The target was a bacterial plasmid stabilization system protein, or possibly one domain of it. Its site combined an N-terminal strand, the helices that follow it and part of a later strand, and was approached by the second and third helices of a 78-residue minibinder.

Target sequence: MYKLDISKKAFDFIKNLQAKQFKQVQIAILELLKNPTPHDSKALVNYPNLFRKDIGEYRVVYRYDTEVVYIMLVDKRNDDEIYKQLKRLS

Starting binder sequence: MDVEEELDNFFEEVIEIMRRRGVSEKKQKRVEEFAEAYKEKFEELKEEGGEDDEEEAEELLELGKAFIDLLAINYLSQ

In silico complex, binder last:
Amino acid sequence: MYKLDISKKAFDFIKNLQAKQFKQVQIAILELLKNPTPHDSKALVNYPNLFRKDIGEYRVVYRYDTEVVYIMLVDKRNDDEIYKQLKRLS
Amino acid sequence: MDVEEELDNFFEEVIEIMRRRGVSEKKQKRVEEFAEAYKEKFEELKEEGGEDDEEEAEELLELGKAFIDLLAINYLSQ
């Protein structure tokens, strides 16, 4: 099982979810820590080392190395805010 | 034991280990904030009521322990 890292932005988004969505997202992240390459995960087009996984109405953007999964952003699936934040990181 | 009390005891223990091992105060605060979020979500589940609330609360407890442990292990290995 991979170790966890989580960005402040991703953490802040998750902690403001209602309890059921909070739990749903946490379960999905735990599954990424077991296997960071599930069949429903996809690499981001302009960010070859970043991956996305959709969880209900939410999207998790993450990267990983041999030991750690880095949860970088969590936001609504239909919101382009994730891409705006990714541009600031680059 | 009360689920909320078990969460508190676990979180306090992890944070104390991090502090003794020299993990930064910023990372300690991050873990504290995560622990507080779990307690808040646990209270929300209790207030909603229902037949499955005890099962949901126990699952949230196990999720919280797993995530905090894996986050803390990462910080301790840096």
């Amino acid at each position: 099982m991979y170790k966890l890292d989580i960005s402040k932005k991703a953490f802040d988004f998750i902690k403001n979810l209602q309890a059921k969505q909070f739990k749903q997202v946490q379960i999905a992240i735990l599954e990424l820590l077991k296997n960071p390459t599930p069949h429903d995960s996809k690499a981001l087009v302009n960010y070859p080392n970043l991956f996305r996984k959709d969880i209900g109405e939410y999207r998790v953007v993450y990267r990983y190395d041999t030991e750690v999964v880095y949860i970088m952003l969590v936001d609504k699936r239909n919101d382009d805010e994730i891409y705006k934040q990714l541009k600031r990181l680059s | 034991m009360d689920v909320e009390e078990e969460l508190d005891n676990f979180f306090e223990e992890v944070i104390e280990i991090m502090r003794r091992r020299g993990v930064s105060e910023k990372k300690q605060k991050r873990v504290e904030e995560f622990a507080e979020a779990y307690k808040e979500k646990f209270e929300e589940l209790k207030e909603e009521g229902g037949e499955d609330d005890e099962e949901e609360a126990e699952e949230l407890l196990e999720l919280g322990k797993a995530f905090i442990d894996l986050l803390a292990i990462n910080y301790l290995s840096q």

All structures and outcomes described here were computed, and none was measured in the laboratory. Each variant was built on, and compared with, the best design up to that point, called the parent.

E44Q/L60V was predicted to leave binding essentially unchanged. Gln44 lost the hydrogen bond from Glu44 to the backbone of target Ala19, while the shorter Val60 lay against target Lys23 instead of Phe22. Both losses appeared tolerable, and the parent was retained.

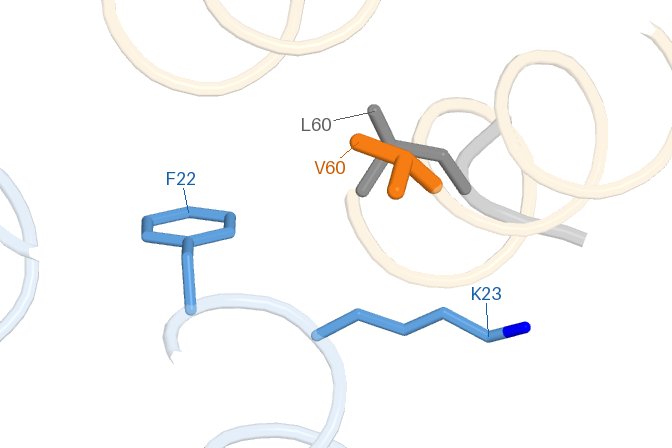
L60V beside target Phe22 and Lys23, with the old side chain in gray, the new one in orange and target residues in blue. Throughout, dashed lines are the polar contacts of just the one model drawn; the text counts only contacts that most of the models share.

Y38W/L71R/I73S was predicted to weaken binding and was discarded. Trp38 still met target Phe22 and Gln26 but lacked the tyrosine's hydrogen bond to Gln26. Arg71 left target Leu4, and Ser73 left Lys3. With contacts thinned on both helices, no single substitution could be blamed.

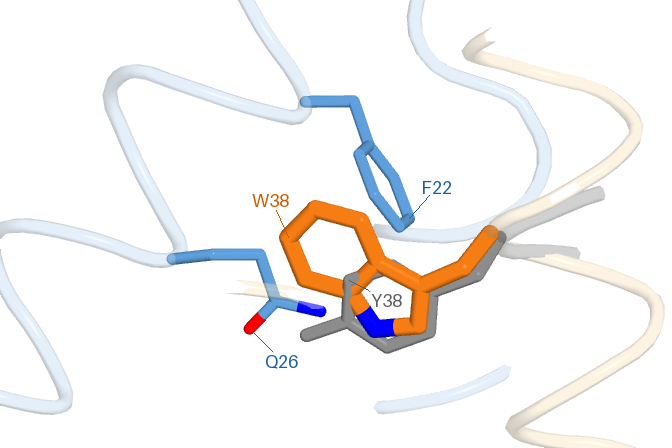
Y38W with target Phe22 and Gln26.

L70A/N74Y, in the third helix, was predicted to strengthen binding and became the parent. Ala70 gave up contact with target Met1 but kept the main-chain hydrogen bond to Leu4. Tyr74 lost the asparagine's hydrogen bond to Leu4, yet added Asp5 to its contacts with target Lys3, Leu4 and Val68. A broad ring may suit this strand surface, although the substitutions were not separated.

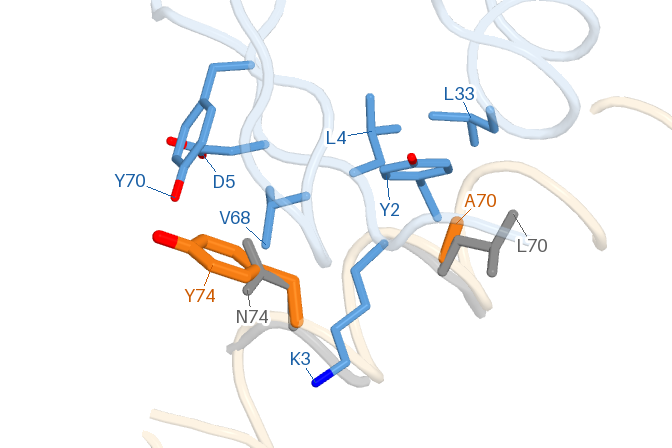
N74Y and L70A with target Lys3, Leu4, Asp5 and Val68.

Binding was predicted to diminish with R30K/A70G, which was rejected. Lys30 kept the hydrogen bond to the backbone of target Ile6 and traded contact with Lys8 for a salt bridge to Asp5. Gly70 still bonded to target Leu4. The contacts offered little explanation, though glycine may have destabilized the helix.

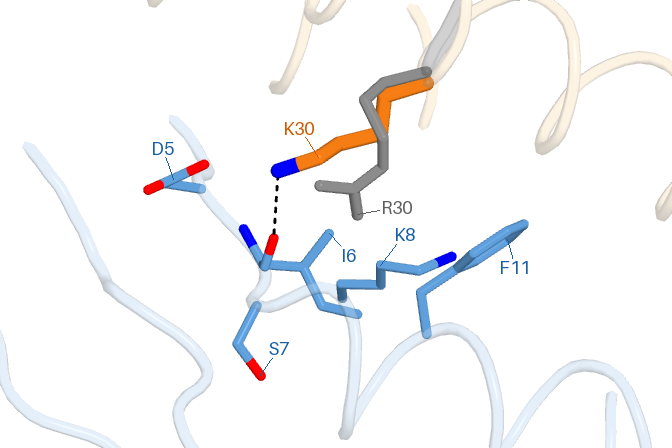
R30K with target Asp5, Ile6 and Lys8.

E44L/A70V was predicted to weaken binding greatly and was also set aside. Leu44 could not hydrogen-bond to target Ala19 and lost touch with it. Val70 pressed against target Leu4 and Leu33 without the main-chain bond, suggesting that its branched side chain held the helix away from the strand.

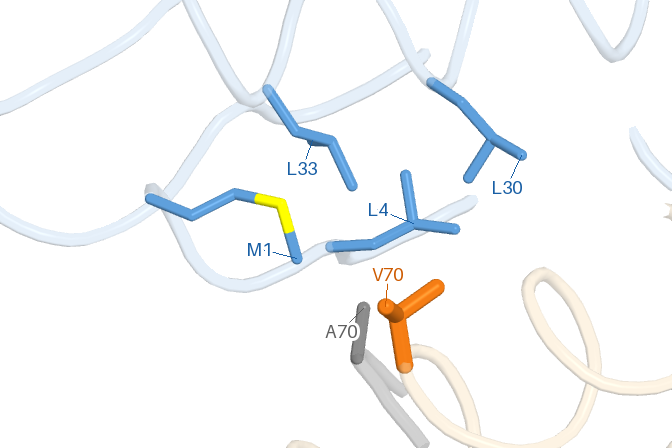
A70V with target Leu4 and Leu33.

For L71S/Y74D, predicted binding fell sharply, so the parent stood. Ser71 scarcely reached target Leu4, and Asp74 retained only Lys3 of the four target residues covered by the tyrosine. Two small polar side chains probably left too much of the strand uncovered.

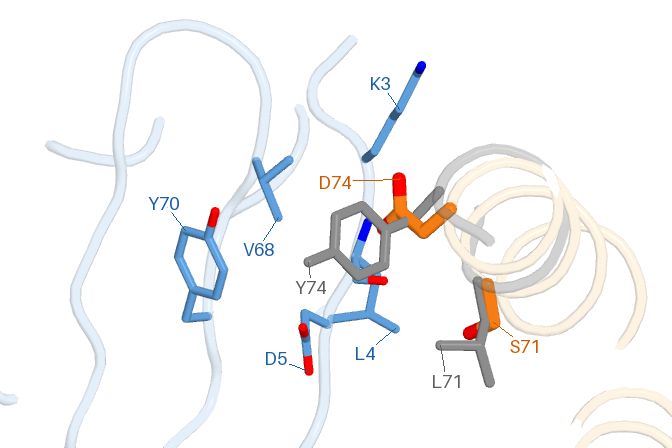
Y74D and L71S with target Lys3, Leu4, Asp5 and Val68.

A37L/E56L made little difference to predicted binding and was not adopted. Leu37 extended the alanine's contact with target Phe11 to Lys15 and Phe22, whereas Leu56 forfeited a salt bridge to target Lys23. The gain and loss may have cancelled, or both may have been minor.

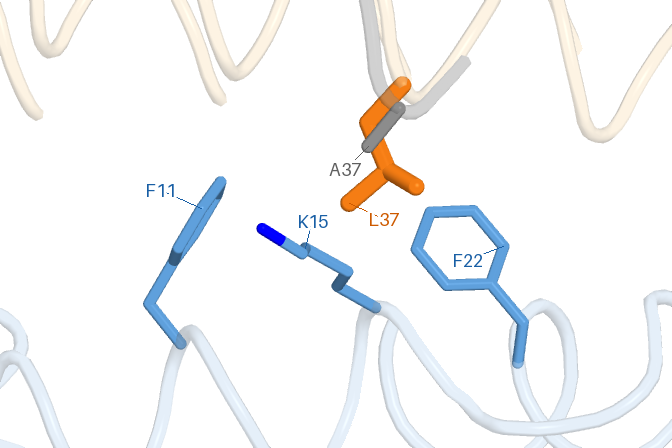
A37L with target Phe11, Lys15 and Phe22.

L71Q/I73A was predicted to boost binding and was carried forward. Like the leucine, Gln71 rested on target Leu4, but it added hydrogen bonds to Asp5 and to the backbones of Leu4 and Ile6. An amide can both donate and accept such bonds, which plausibly suited the exposed strand edge. Ala73 preserved contact with target Lys3. Meanwhile, binder Phe67 shifted from target Ile29 and Leu30 to Ile6 and Phe11.

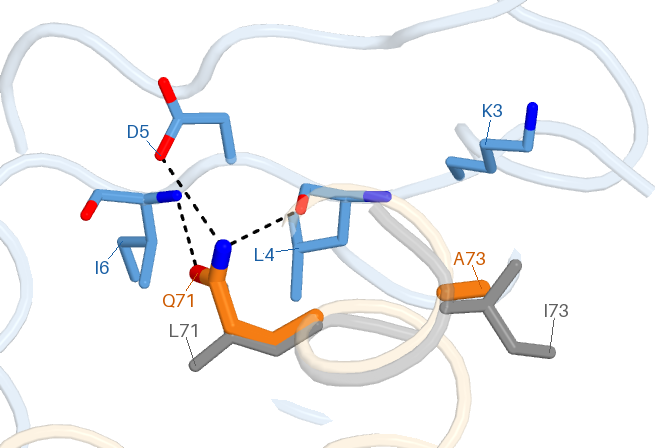
L71Q and I73A with target Lys3, Leu4, Asp5 and Ile6.

With L45F/A70S, predicted binding stayed about level, and the parent was kept. Phe45 touched target Ala19 just as the leucine had. Ser70, which is close to alanine in size, maintained the main-chain bond to target Leu4.

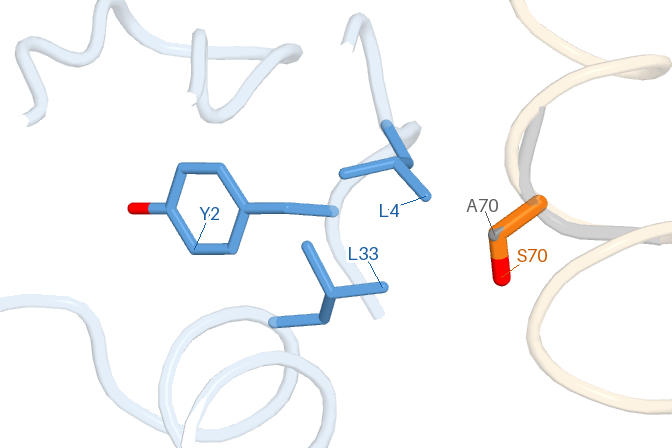
A70S with target Tyr2, Leu4 and Leu33.

L60D/S77I was predicted to diminish binding and was dropped. Asp60 exchanged hydrophobic contact with target Phe22 for a salt bridge to Lys23, while Ile77 met target Lys3 as the serine had. Binder Arg30, Tyr38 and Glu44 all lost hydrogen bonds to the target, so the new charge pair may have come at the expense of the second helix's fit.

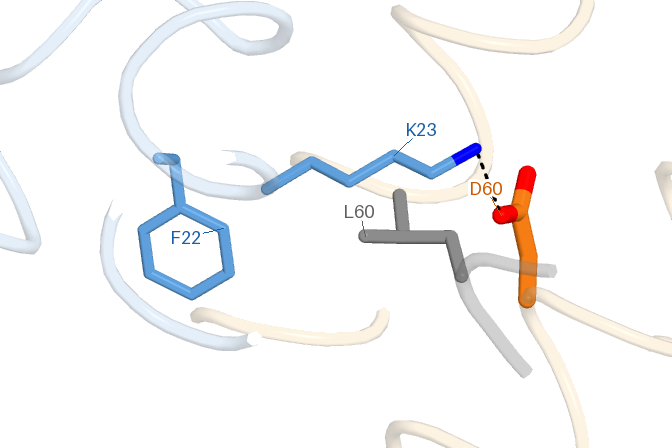
L60D with target Phe22 and Lys23.

A large weakening of binding was predicted for K41D/A70K/Y74F, which went no further. The short, acidic Asp41 could not replace the lysine's hydrogen bonds to the backbones of target Lys15 and Leu17, a likely cost. Lys70 kept its main-chain bond and reached target Met1 and Leu33, while Phe74 touched Lys3 in place of Leu4. Binder Phe67 withdrew from target Ile6 and Phe11.

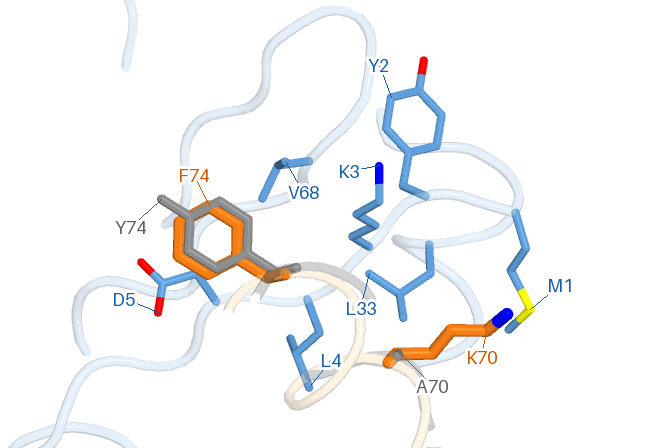
Y74F and A70K with target Met1, Lys3, Leu4 and Leu33.

E44D/A70P was likewise predicted to diminish binding severely, leaving the parent in place. Asp44, one carbon shorter than glutamate, no longer reached target Ala19. Pro70 retained the main-chain bond and touched target Lys3, Leu4 and Leu33, but proline tends to distort helices. This may explain why nearby Phe67 of the binder lost target Phe11.

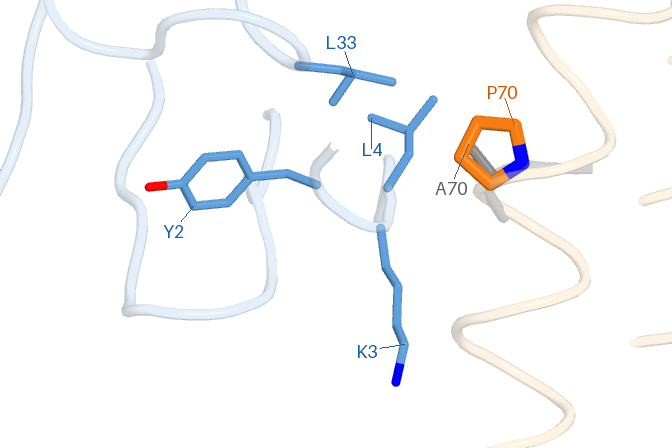
A70P with target Lys3, Leu4 and Leu33.

E33A/L60Q/Q71W was predicted to weaken binding and was not kept. Ala33 settled against target Phe11, which the glutamate had only grazed, and Gln60 lost Phe22. Trp71 covered target Leu4, Ile6 and Phe11 but made none of the glutamine's hydrogen bonds. The added nonpolar contact apparently did not repay these losses.

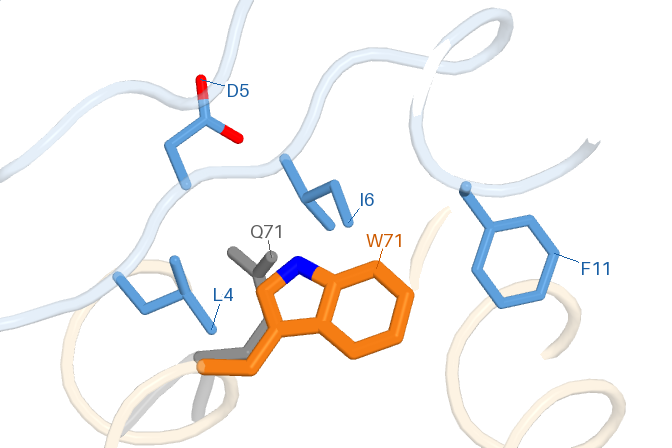
Q71W with target Leu4, Asp5, Ile6 and Phe11.

The prediction for A70I/A73E was diminished binding, and the parent remained. Like valine earlier, the β-branched Ile70 gained side-chain contacts, here with target Met1, Leu4 and Leu33, but lost the main-chain bond. Glu73 made no lasting contact with target Lys3 despite their opposite charges.

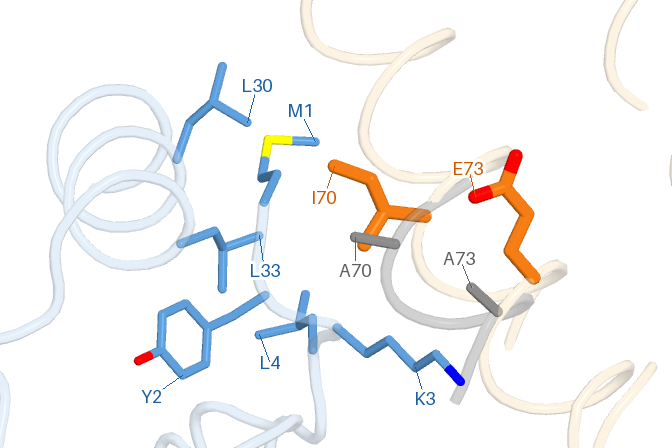
A70I and A73E with target Met1, Lys3, Leu4 and Leu33.

N9A/L45I/E54Q was predicted to strengthen binding and became the parent. Binder positions 9 and 54 had no stable target contact before or after, and Ile45 touched target Ala19 less than the leucine had. The contacts therefore did not explain the gain.

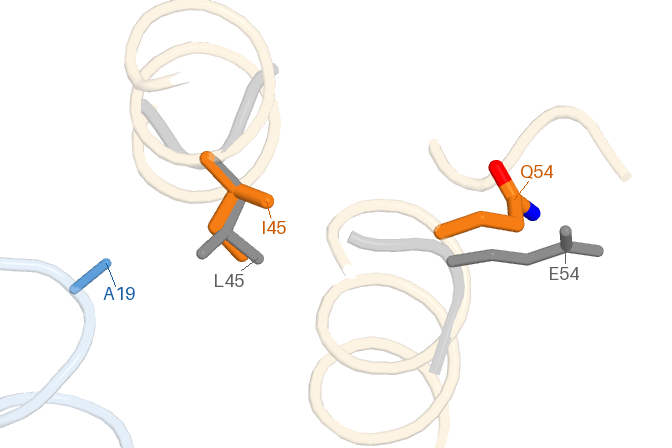
L45I and E54Q with target Ala19.

R30G/E44L was predicted to weaken binding markedly and was rejected. Gly30 lost the arginine's hydrogen bond to the backbone of target Ile6 and its contact with Lys8, while Leu44 again left Ala19. Binder Gln71 also lost its bond to the backbone of target Leu4. Removing polar anchors toward both ends of the second helix may have loosened the whole interface.

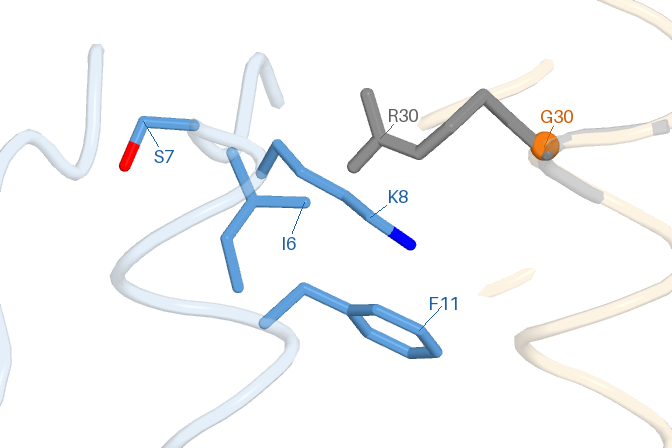
R30G with target Ile6, Ser7, Lys8 and Phe11.

The best design overall carried N9A/L45I/E54Q/L70A/L71Q/I73A/N74Y. It was predicted to bind far more strongly than the starting design, and its interface was modelled with confidence.

Final binder sequence: MDVEEELDAFFEEVIEIMRRRGVSEKKQKRVEEFAEAYKEKFEEIKEEGGEDDQEEAEELLELGKAFIDAQAAYYLSQ

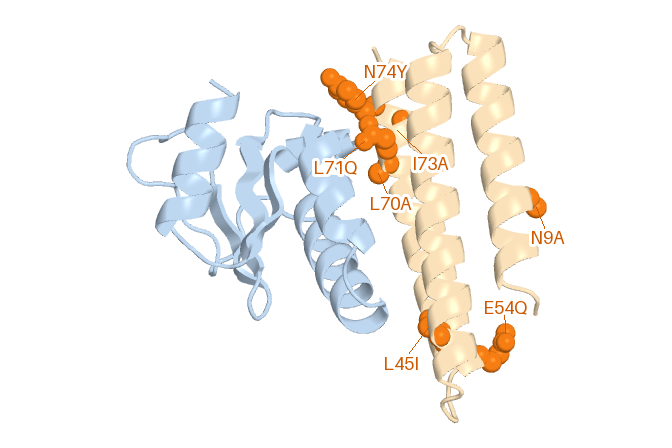
The final complex, with the target in pale blue, the binder in pale orange and side chains that differ from the start as orange spheres.

For this target, the predictions favored a helix lying close against the strand from Lys3 to Ile6. That meant a small residue, alanine or serine, at binder position 70, a hydrogen-bonding glutamine at 71 and a broad aromatic tyrosine at 74, with alanine sufficient at 73. Binder Phe34 and Phe67, which were never varied, covered target Ile6 and Phe11, while Tyr38 and a nonpolar residue at 60 occupied the region around target Phe22 and Lys23. Long polar side chains were favored for reaching the target's backbone: arginine at 30, lysine at 41 and glutamate at 44, although glutamine was tolerated at 44.

Because substitutions were always combined, the case against any one of them is inferred. The predictions nevertheless argued against glycine, proline, lysine or β-branched residues at binder position 70, aspartate at 41, 44, 60 or 74, leucine at 44, and replacing Arg30 or Gln71. Extra packing or a new salt bridge did not improve predicted binding when hydrogen bonds to the target's backbone were lost alongside it.